The target is N-acetylmuramoyl-L-alanine amidase from a Hyphomicrobiaceae bacterium.

Target sequence: MPPPFRPLAIDAFAEAVATYAWRRPVLRVDMHHTWFPAHADWQGEPSVRAMATYHTRDRGFEDIAQHVTIAPDGLIWTGRDWNKTPASIGCNMNPGAFMFEAVGNFDIGNDELAGAQRDAVIAVIDIVQRRFALPVQALLFHREVPQTIKTCPGTSIEKLDILRAVARRRSTLLSGREGLS

Starting minibinder sequence: DILKEFKKVIKRFSKYPKVKKAAEKMYKKYKETGDADKLKPLFIEFKKLLREEGLELNSEEKIFFAKLFHE

Co-folded model of the target and the binder:
């Protein structure tokens, strides 16, 4: 189990997911943005710890809400124990989710999900989905939940663009499997 | 004590009229609605004005605004 509030590169995250002693089913990935901190507000570990503090002290959660936080530089910060249900979209719908938050305000006119951060987002979705033999469609945006009309994970992020990028990553990895050839 | 925290923000930026006014707009909107989500467009403008003046939020203010707006 990776300790909480530690940064992982994509390859280290993949290894951690592969070696983790999973004791619950993961049935989908839930994608959120933080909205605040936005890119300009991000301070690294202090920002992740601040989210954990406000989640536990002010929101009454048992721990930081999300399993990982994806920083603007593409580092993947650990959080909630991956064997615990996240505080994602609501009490009856959280079981089975692997939840992440991308740092930023991705509503149109604000931050842009691009570069290393976008690569990490696509990689996290793909790595978790493949670990549990899930289709690329096993991805939920918070705004897709009925009765909770929010823009999360940001109006500039189109679901189909993310799905196509995950599918492309899967195809590229399969055709480039040098360790198996 | 969200209104009290807003008053601290307003006081700290009192020398910057545009920034002060933007903070006052958020204070008034929260007093009227009690709903932090309705403050989000005003906060975007507030941060834009901070950047134009070369100003940054301090650590306590970052925690306060995370409490209001973090999703």
């Amino acid at each position: 189990m990776p300790p909480p509030f530690r940064p992982l590169a994509i390859d280290a995250f993949a290894e951690a997911v592969a070696t983790y002693a999973w004791r619950r089913p993961v049935l989908r990935v839930d994608m959120h943005h933080t909205w605040f901190p936005a890119h300009a507000d991000w301070q690294g570990e202090p920002s992740v710890r601040a989210m954990a503090t406000y989640h536990t002290r002010d929101r009454g959660f048992e721990d930081i809400a999300q399993h990982v936080t994806i920083a603007p530089d593409g580092l993947i910060w650990t959080g909630r124990d991956w064997n615990k249900t996240p505080a994602s979209i609501g009490c009856n719908m959280n079981p089975g989710a692997f939840m992440f938050e991308a740092v930023g305000n991705f509503d149109i006119g604000n931050d842009e999900l691009a570069g290393a951060q976008r690569d990490a987002v696509i990689a996290v979705i793909d790595i978790v989905q493949r670990r549990f033999a899930l289709p690329v469609q096993a991805l939920l945006f918070h705004r897709e939940v009925p009765q909770t009309i929010k823009t999360c994970p940001g109006t500039s992020i189109e679901k189909l663009d993310i799905l196509r990028a995950v599918a492309r990553r899967r195809s590229t990895l399969l055709s480039g499997r040098e360790g198996l050839s | 004590d969200i209104l009290k925290e807003f008053k601290k923000v307003i006081k700290r930026f009192s020398k910057y009229p545009k920034v002060k006014k933007a903070a006052e707009k958020m204070y008034k909107k929260y007093k009227e609605t009690g709903d932090a989500d309705k403050l989000k467009p005003l906060f975007i403008e507030f941060k834009k004005l901070l950047r134009e003046e070369g100003l940054e939020l301090n650590s306590e203010e970052k925690i306060f605004f995370a409490k209001l707006f973090h999703e």

All structures and binding outcomes here are computer predictions, not measurements.

Against the target, the I44F variant is predicted to perform worse than the starting design. In helix 3 of the binder, I44 rests against target W35. With phenylalanine there, no reliable binding pose emerges. The rigid ring may need more room than the branched isoleucine has beside the tryptophan, and I44 stays.

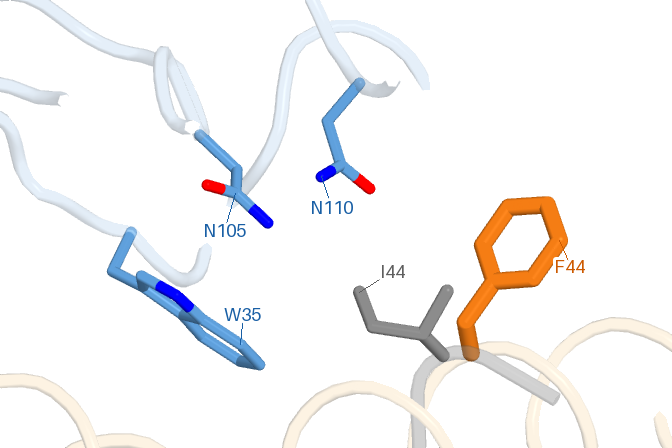
Binder replacement I44F, with the old side chain in gray, the new one in orange, and target W35, N105 and N110 in blue. Only one of the repeated predictions is pictured each time, with dashes for its possible hydrogen bonds; the text follows the consensus of the predictions, so the two can differ.

For predicted binding, I44V+E71D is harmful relative to the starting design. Binder I44 touches target W35, while the terminal E71 hydrogen-bonds to target H33, pairs backbones with T34 and lies against W35 and C152. Both replacements shorten a side chain by one carbon, and the binder can no longer be placed with confidence. Lost reach is a plausible cause, at either position or both.

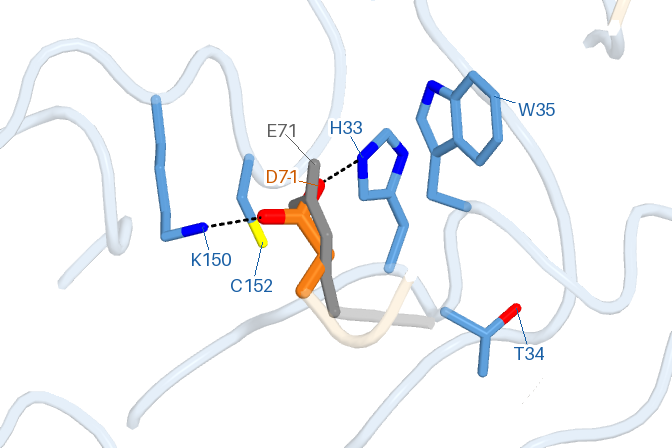
Binder replacement E71D with target H33, T34, W35 and C152.

The affinity prediction for K40W is a decline from the starting design. K40, in binder helix 3, lies against target W35, presumably through the hydrocarbon part of its side chain. The variant has no dependable pose. A second tryptophan could in principle stack on the first, but the slender, flexible lysine seems easier to accommodate.

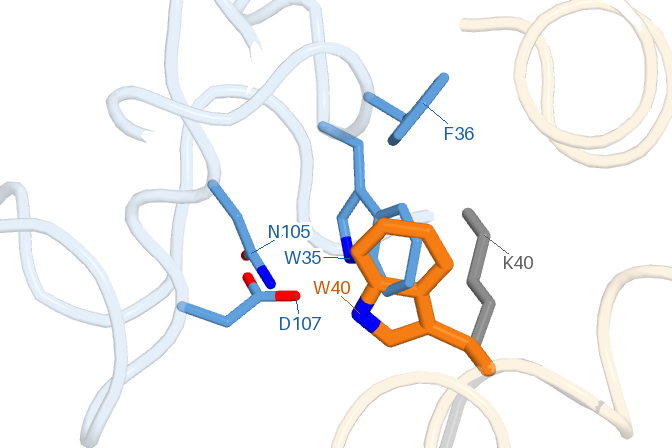
Binder replacement K40W, laid onto the earlier design's pose, with target W35, F36, N105 and D107.

Once K62T is in the sequence, predicted affinity is far higher than that of the starting design. Lysine and threonine at this helix 4 position both touch target F36. The new contacts appear elsewhere: binder K47 settles against target F36 and D41, and binder A66 meets target Y54. Exchanging a long, charged side chain for a compact, neutral one may let both helices sit closer to the target. This becomes the best design so far.

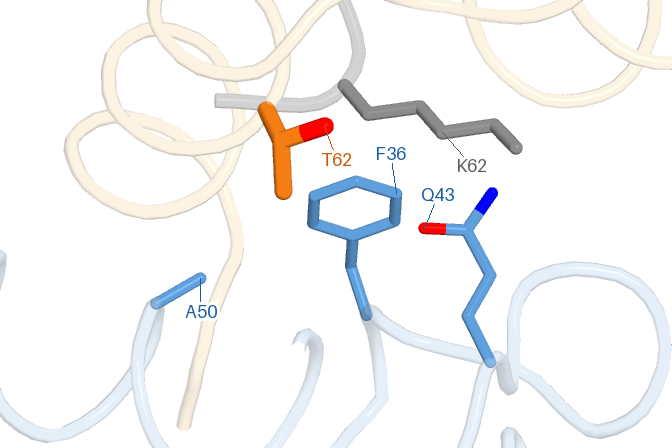
Binder replacement K62T with target F36, Q43 and A50.

The modelled interaction between the target and the K40V+E71S variant suffers badly compared with the best design so far. Binder K40 and E71 both touch target W35, and E71 also hydrogen-bonds to target H33. Valine and serine may be too short to do the same, but the variant has no trustworthy pose in which to check this. Neither replacement is kept.

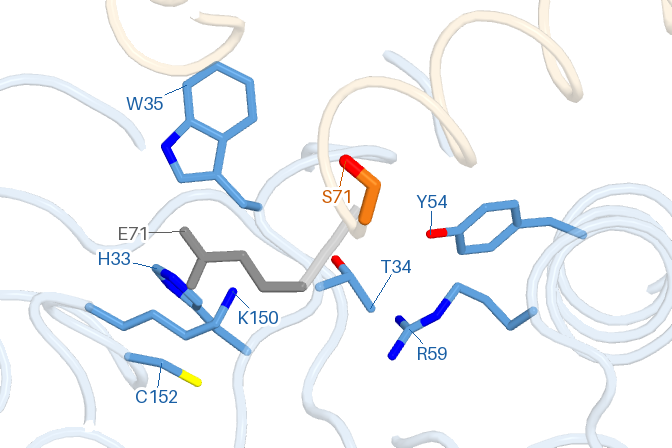
Binder replacement E71S, laid onto the earlier design's pose, with target H33, T34 and W35.

Against the target, the I63V+A66M variant is predicted to perform better than the best design so far. Both positions are in binder helix 4, where V63 keeps the isoleucine's contacts with target T53 and Y54. Binder A66 reaches only target F36 and Y54, whereas M66 extends to P37, A50 and M51 as well. Elsewhere, binder R51 gains a salt bridge to target D41, and binder L57 draws back from target F36. The flexible methionine appears to fill hydrophobic space that alanine leaves empty, though its effect is not separated from the valine's. Both replacements carry forward.

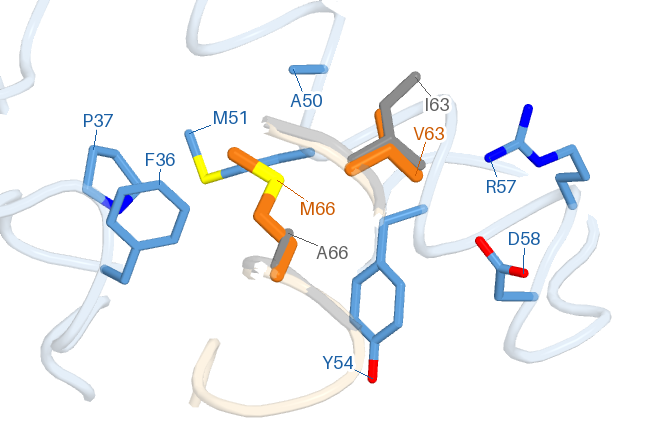
Binder replacements I63V+A66M with target F36, P37, A50, M51 and Y54.

For predicted binding, E71Q is a step down from the best design so far. At the binder's C-terminus, glutamine keeps only the contact with target W35, giving up the hydrogen bonds to target H33 and T34 and the contact with C152. Neighbouring binder H70 also lets go of target T34, and binder I44 leaves target W35; new contacts at binder L57, V63 and K67 do not compensate. Since glutamine is nearly the size of glutamate, the negative charge probably helps hold the tail in place.

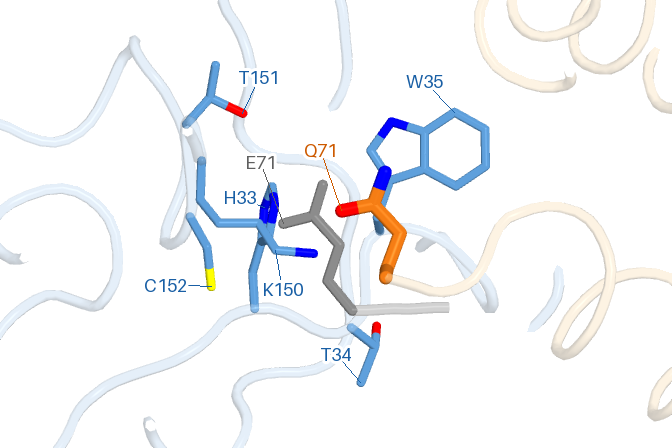
Binder replacement E71Q with target H33, T34, W35 and C152.

The affinity prediction for K40F+R51Y is a steep decline from the best design so far. In binder helix 3, K40 touches target W35, while R51 touches target A40 and forms a salt bridge with target D41. The variant yields no reliable pose. Tyrosine cannot supply that salt bridge, and phenylalanine may crowd the tryptophan, so either replacement could be responsible.

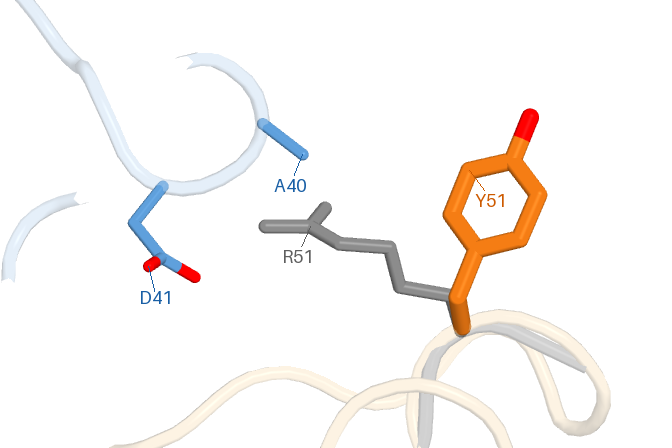
Binder replacement R51Y, laid onto the earlier design's pose, with target A40 and D41.

Once L57F is in the sequence, predicted affinity is essentially unchanged from the best design so far. In the loop between binder helices 3 and 4, L57 only grazes target F36, and phenylalanine makes fuller contact with it. The added aromatic contact brings no clear benefit, so L57 is retained.

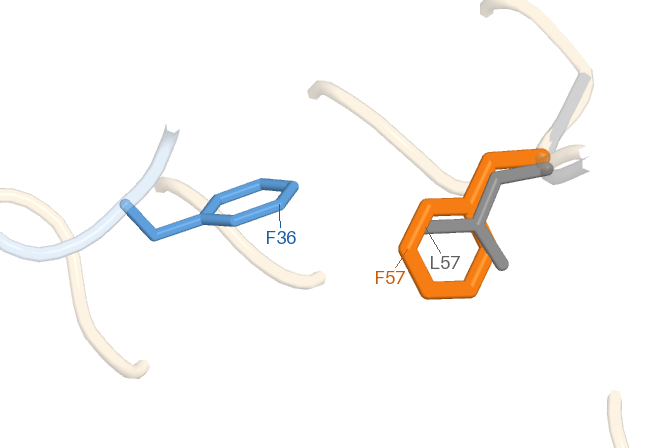
Binder replacement L57F with target F36.

The modelled interaction with the target benefits from S59F, relative to the best design so far. S59, near the start of binder helix 4, has no lasting contact with the target. Phenylalanine reaches R49, A50 and T53 on a target helix, and binder V63 also gains contact with target A50. Covering this additional surface seems to outweigh the loss of the salt bridge between binder R51 and target D41. S59F carries forward.

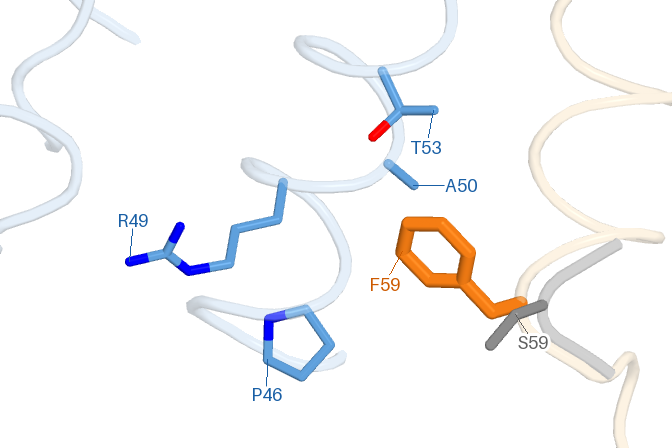
Binder replacement S59F with target P46, R49, A50 and T53.

Against the target, the H70Q variant is predicted to perform on par with the best design so far. In the binder's tail, H70 hydrogen-bonds to target H55 and to the backbone of target T34 and F36. Glutamine loses the backbone bonds, but keeps the bond to H55, stays against target M51 and Y54, and adds a hydrogen bond to target E101. One polar network apparently substitutes for another. With no advantage to the swap, H70 stays.

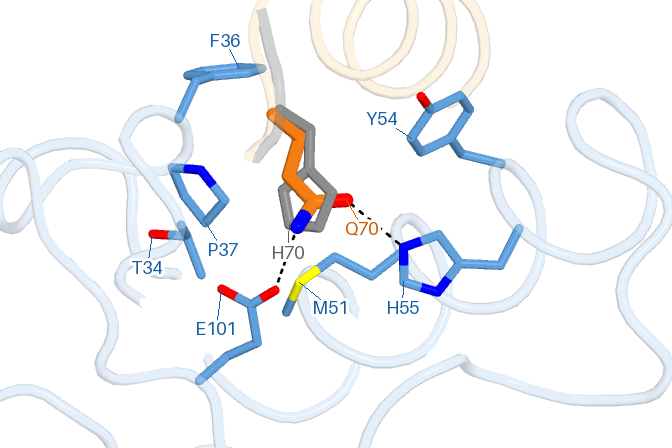
Binder replacement H70Q with target T34, F36, M51, Y54, H55 and E101.

For predicted binding, R51S+L57K is harmful compared with the best design so far. Serine in binder helix 3 loses the arginine's contact with target A40, while K57 in the following loop lies against target F36 and forms a salt bridge with target D41. Binder K47 meanwhile stops packing against those same residues. The new lysine may compete with K47, which illustrates why an added salt bridge need not be a net gain. Both replacements are dropped.

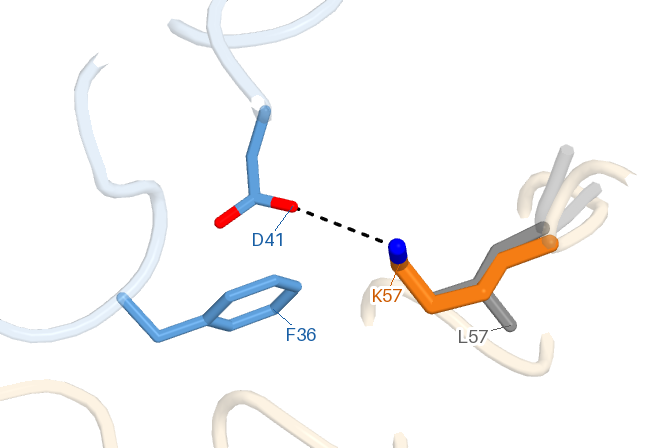
Binder replacement L57K with target F36 and D41.

The affinity prediction for F69L is a decline from the best design so far. At the end of binder helix 4, leucine touches target W35 just as phenylalanine does. However, binder H70 loses its packing against target T34 and M51 and its hydrogen bond to the target F36 backbone, while binder L57 and K67 pick up contacts with target F36 and D58, respectively. The aromatic ring may help set the position of the tail that follows it.

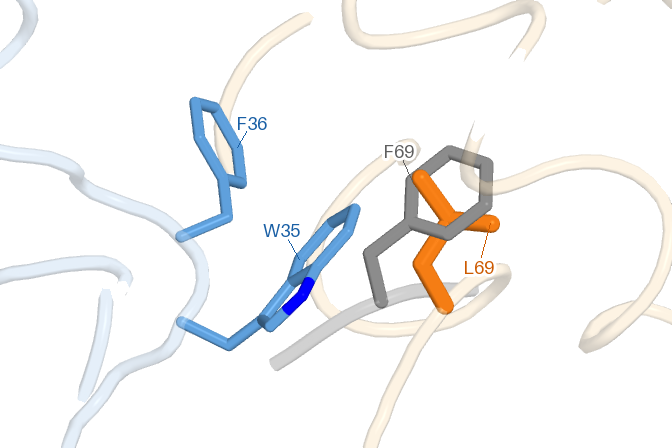
Binder replacement F69L with target W35 and F36.

Once F69M is in the sequence, predicted affinity is lower than that of the best design so far. Methionine also maintains contact with target W35, and binder K67 again meets target D58. Binder H70 slips away from target T34 and M51, this time losing its hydrogen bond to target H55. Taken with the leucine result, this suggests that hydrophobicity alone is not enough at binder position 69 and that the flat ring matters.

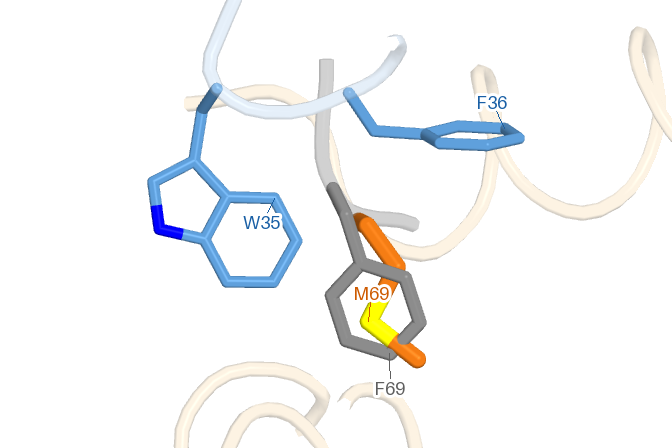
Binder replacement F69M with target W35 and F36.

The modelled interaction between the target and the F65I variant suffers greatly compared with the best design so far. Either side chain at this helix 4 position touches target F36, but losses spread across the interface: binder I44 leaves target W35, binder M66 leaves target P37, and binder H70 loses its bond to the target T34 backbone. Gains at binder L57 and K67 do not offset them. The β-branched isoleucine may seat the helix differently on F36, shifting its neighbours. F65 stays.

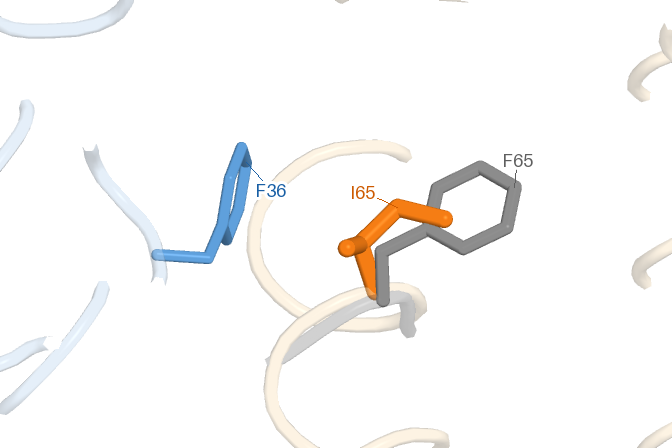
Binder replacement F65I with target F36.

Against the target, the V63I+K67S variant is predicted to perform about as well as the best design so far. In binder helix 4, position 63 still touches target A50, T53 and Y54, and position 67 still touches Y54. Binder E71 trades its hydrogen bond to target H33 for a salt bridge with target K150 and packing against T34 and C152. Binder F59 and M66 lose target R49 and P37, respectively. These shifts appear to cancel, and the pair is not adopted.

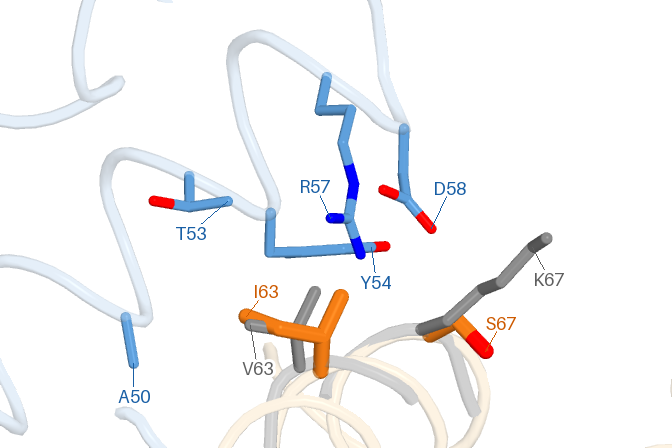
Binder replacements V63I+K67S with target A50, T53, Y54, R57 and D58.

For predicted binding, F59R+M66R is very harmful relative to the best design so far. In binder helix 4, F59 covers target R49, A50 and T53, and M66 sits among target F36, P37, A50, M51 and Y54. With both arginines, no convincing pose is found. A charge at position 66 would be costly to bury among those largely nonpolar residues, and one at 59 could repel target R49, though neither is tested alone.

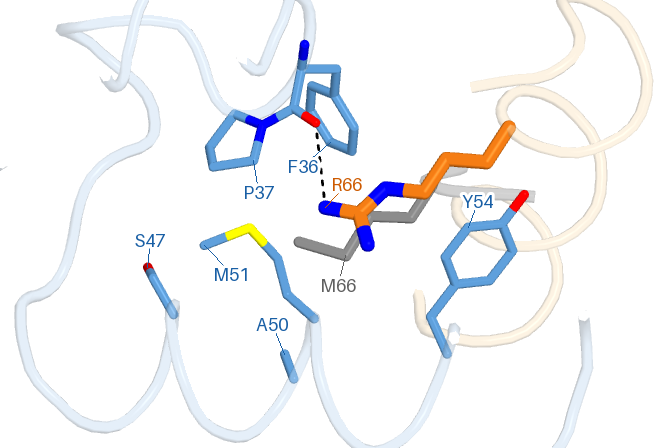
Binder replacement M66R with target F36, P37, A50, M51 and Y54.

The affinity prediction for K40Y+F59W is a sharp decline from the best design so far. The replacements add bulk where binder K40 meets target W35 and where binder F59 meets target R49, A50 and T53. The variant cannot be docked reliably, so its contacts offer no explanation. The result fits the other losses involving binder position 40, but tryptophan may also be too large at 59.

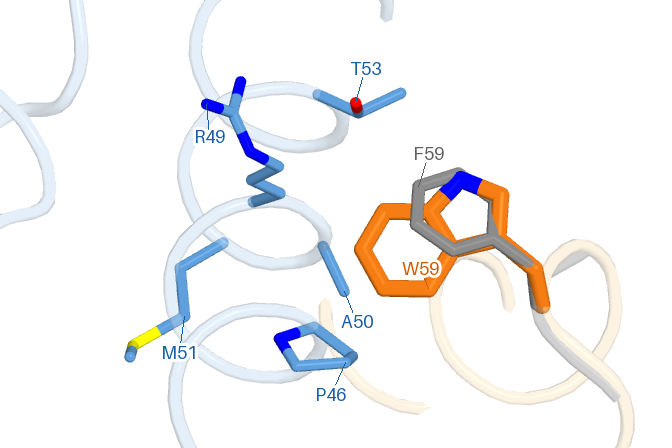
Binder replacement F59W, laid onto the earlier design's pose, with target P46, R49, A50 and T53.

The best design overall is S59F+K62T+I63V+A66M, which has a confidently modelled interface and is predicted to bind far better than the starting design.

Final sequence: DILKEFKKVIKRFSKYPKVKKAAEKMYKKYKETGDADKLKPLFIEFKKLLREEGLELNFEETVFFMKLFHE

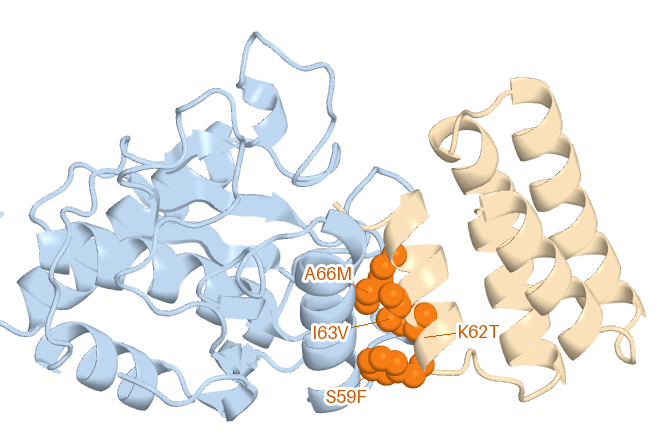
The whole final complex, with the target in pale blue, the binder in pale orange, and side chains that differ from the start as orange spheres.

The predictions favor a binder that surrounds target W35 and F36 and extends its nonpolar contact onto the target helix bearing A50, T53 and Y54. On binder helix 4, that means phenylalanine at 65 and 69, a compact threonine at 62, and a phenylalanine at 59 to reach the target helix. They also favor a long, flexible hydrophobic residue at 66, here methionine together with valine at 63. On binder helix 3, they favor keeping K40 and I44 against target W35, and K47 paired with target D41. The binder's tail does best with a hydrogen-bonding histidine or glutamine at 70 and glutamate at 71. There is some latitude in the binder for phenylalanine at 57, or for isoleucine at 63 alongside serine at 67.

The predictions argue against aromatic bulk at binder positions 40 and 44, non-aromatic substitutes at 65 and 69, and removing the charge at 71. Paired replacements also warn, less specifically, against shortening binder residues 40, 44 and 71, placing arginine at 59 and 66, enlarging 59 to tryptophan, replacing R51, or adding a lysine at 57 that may compete with K47.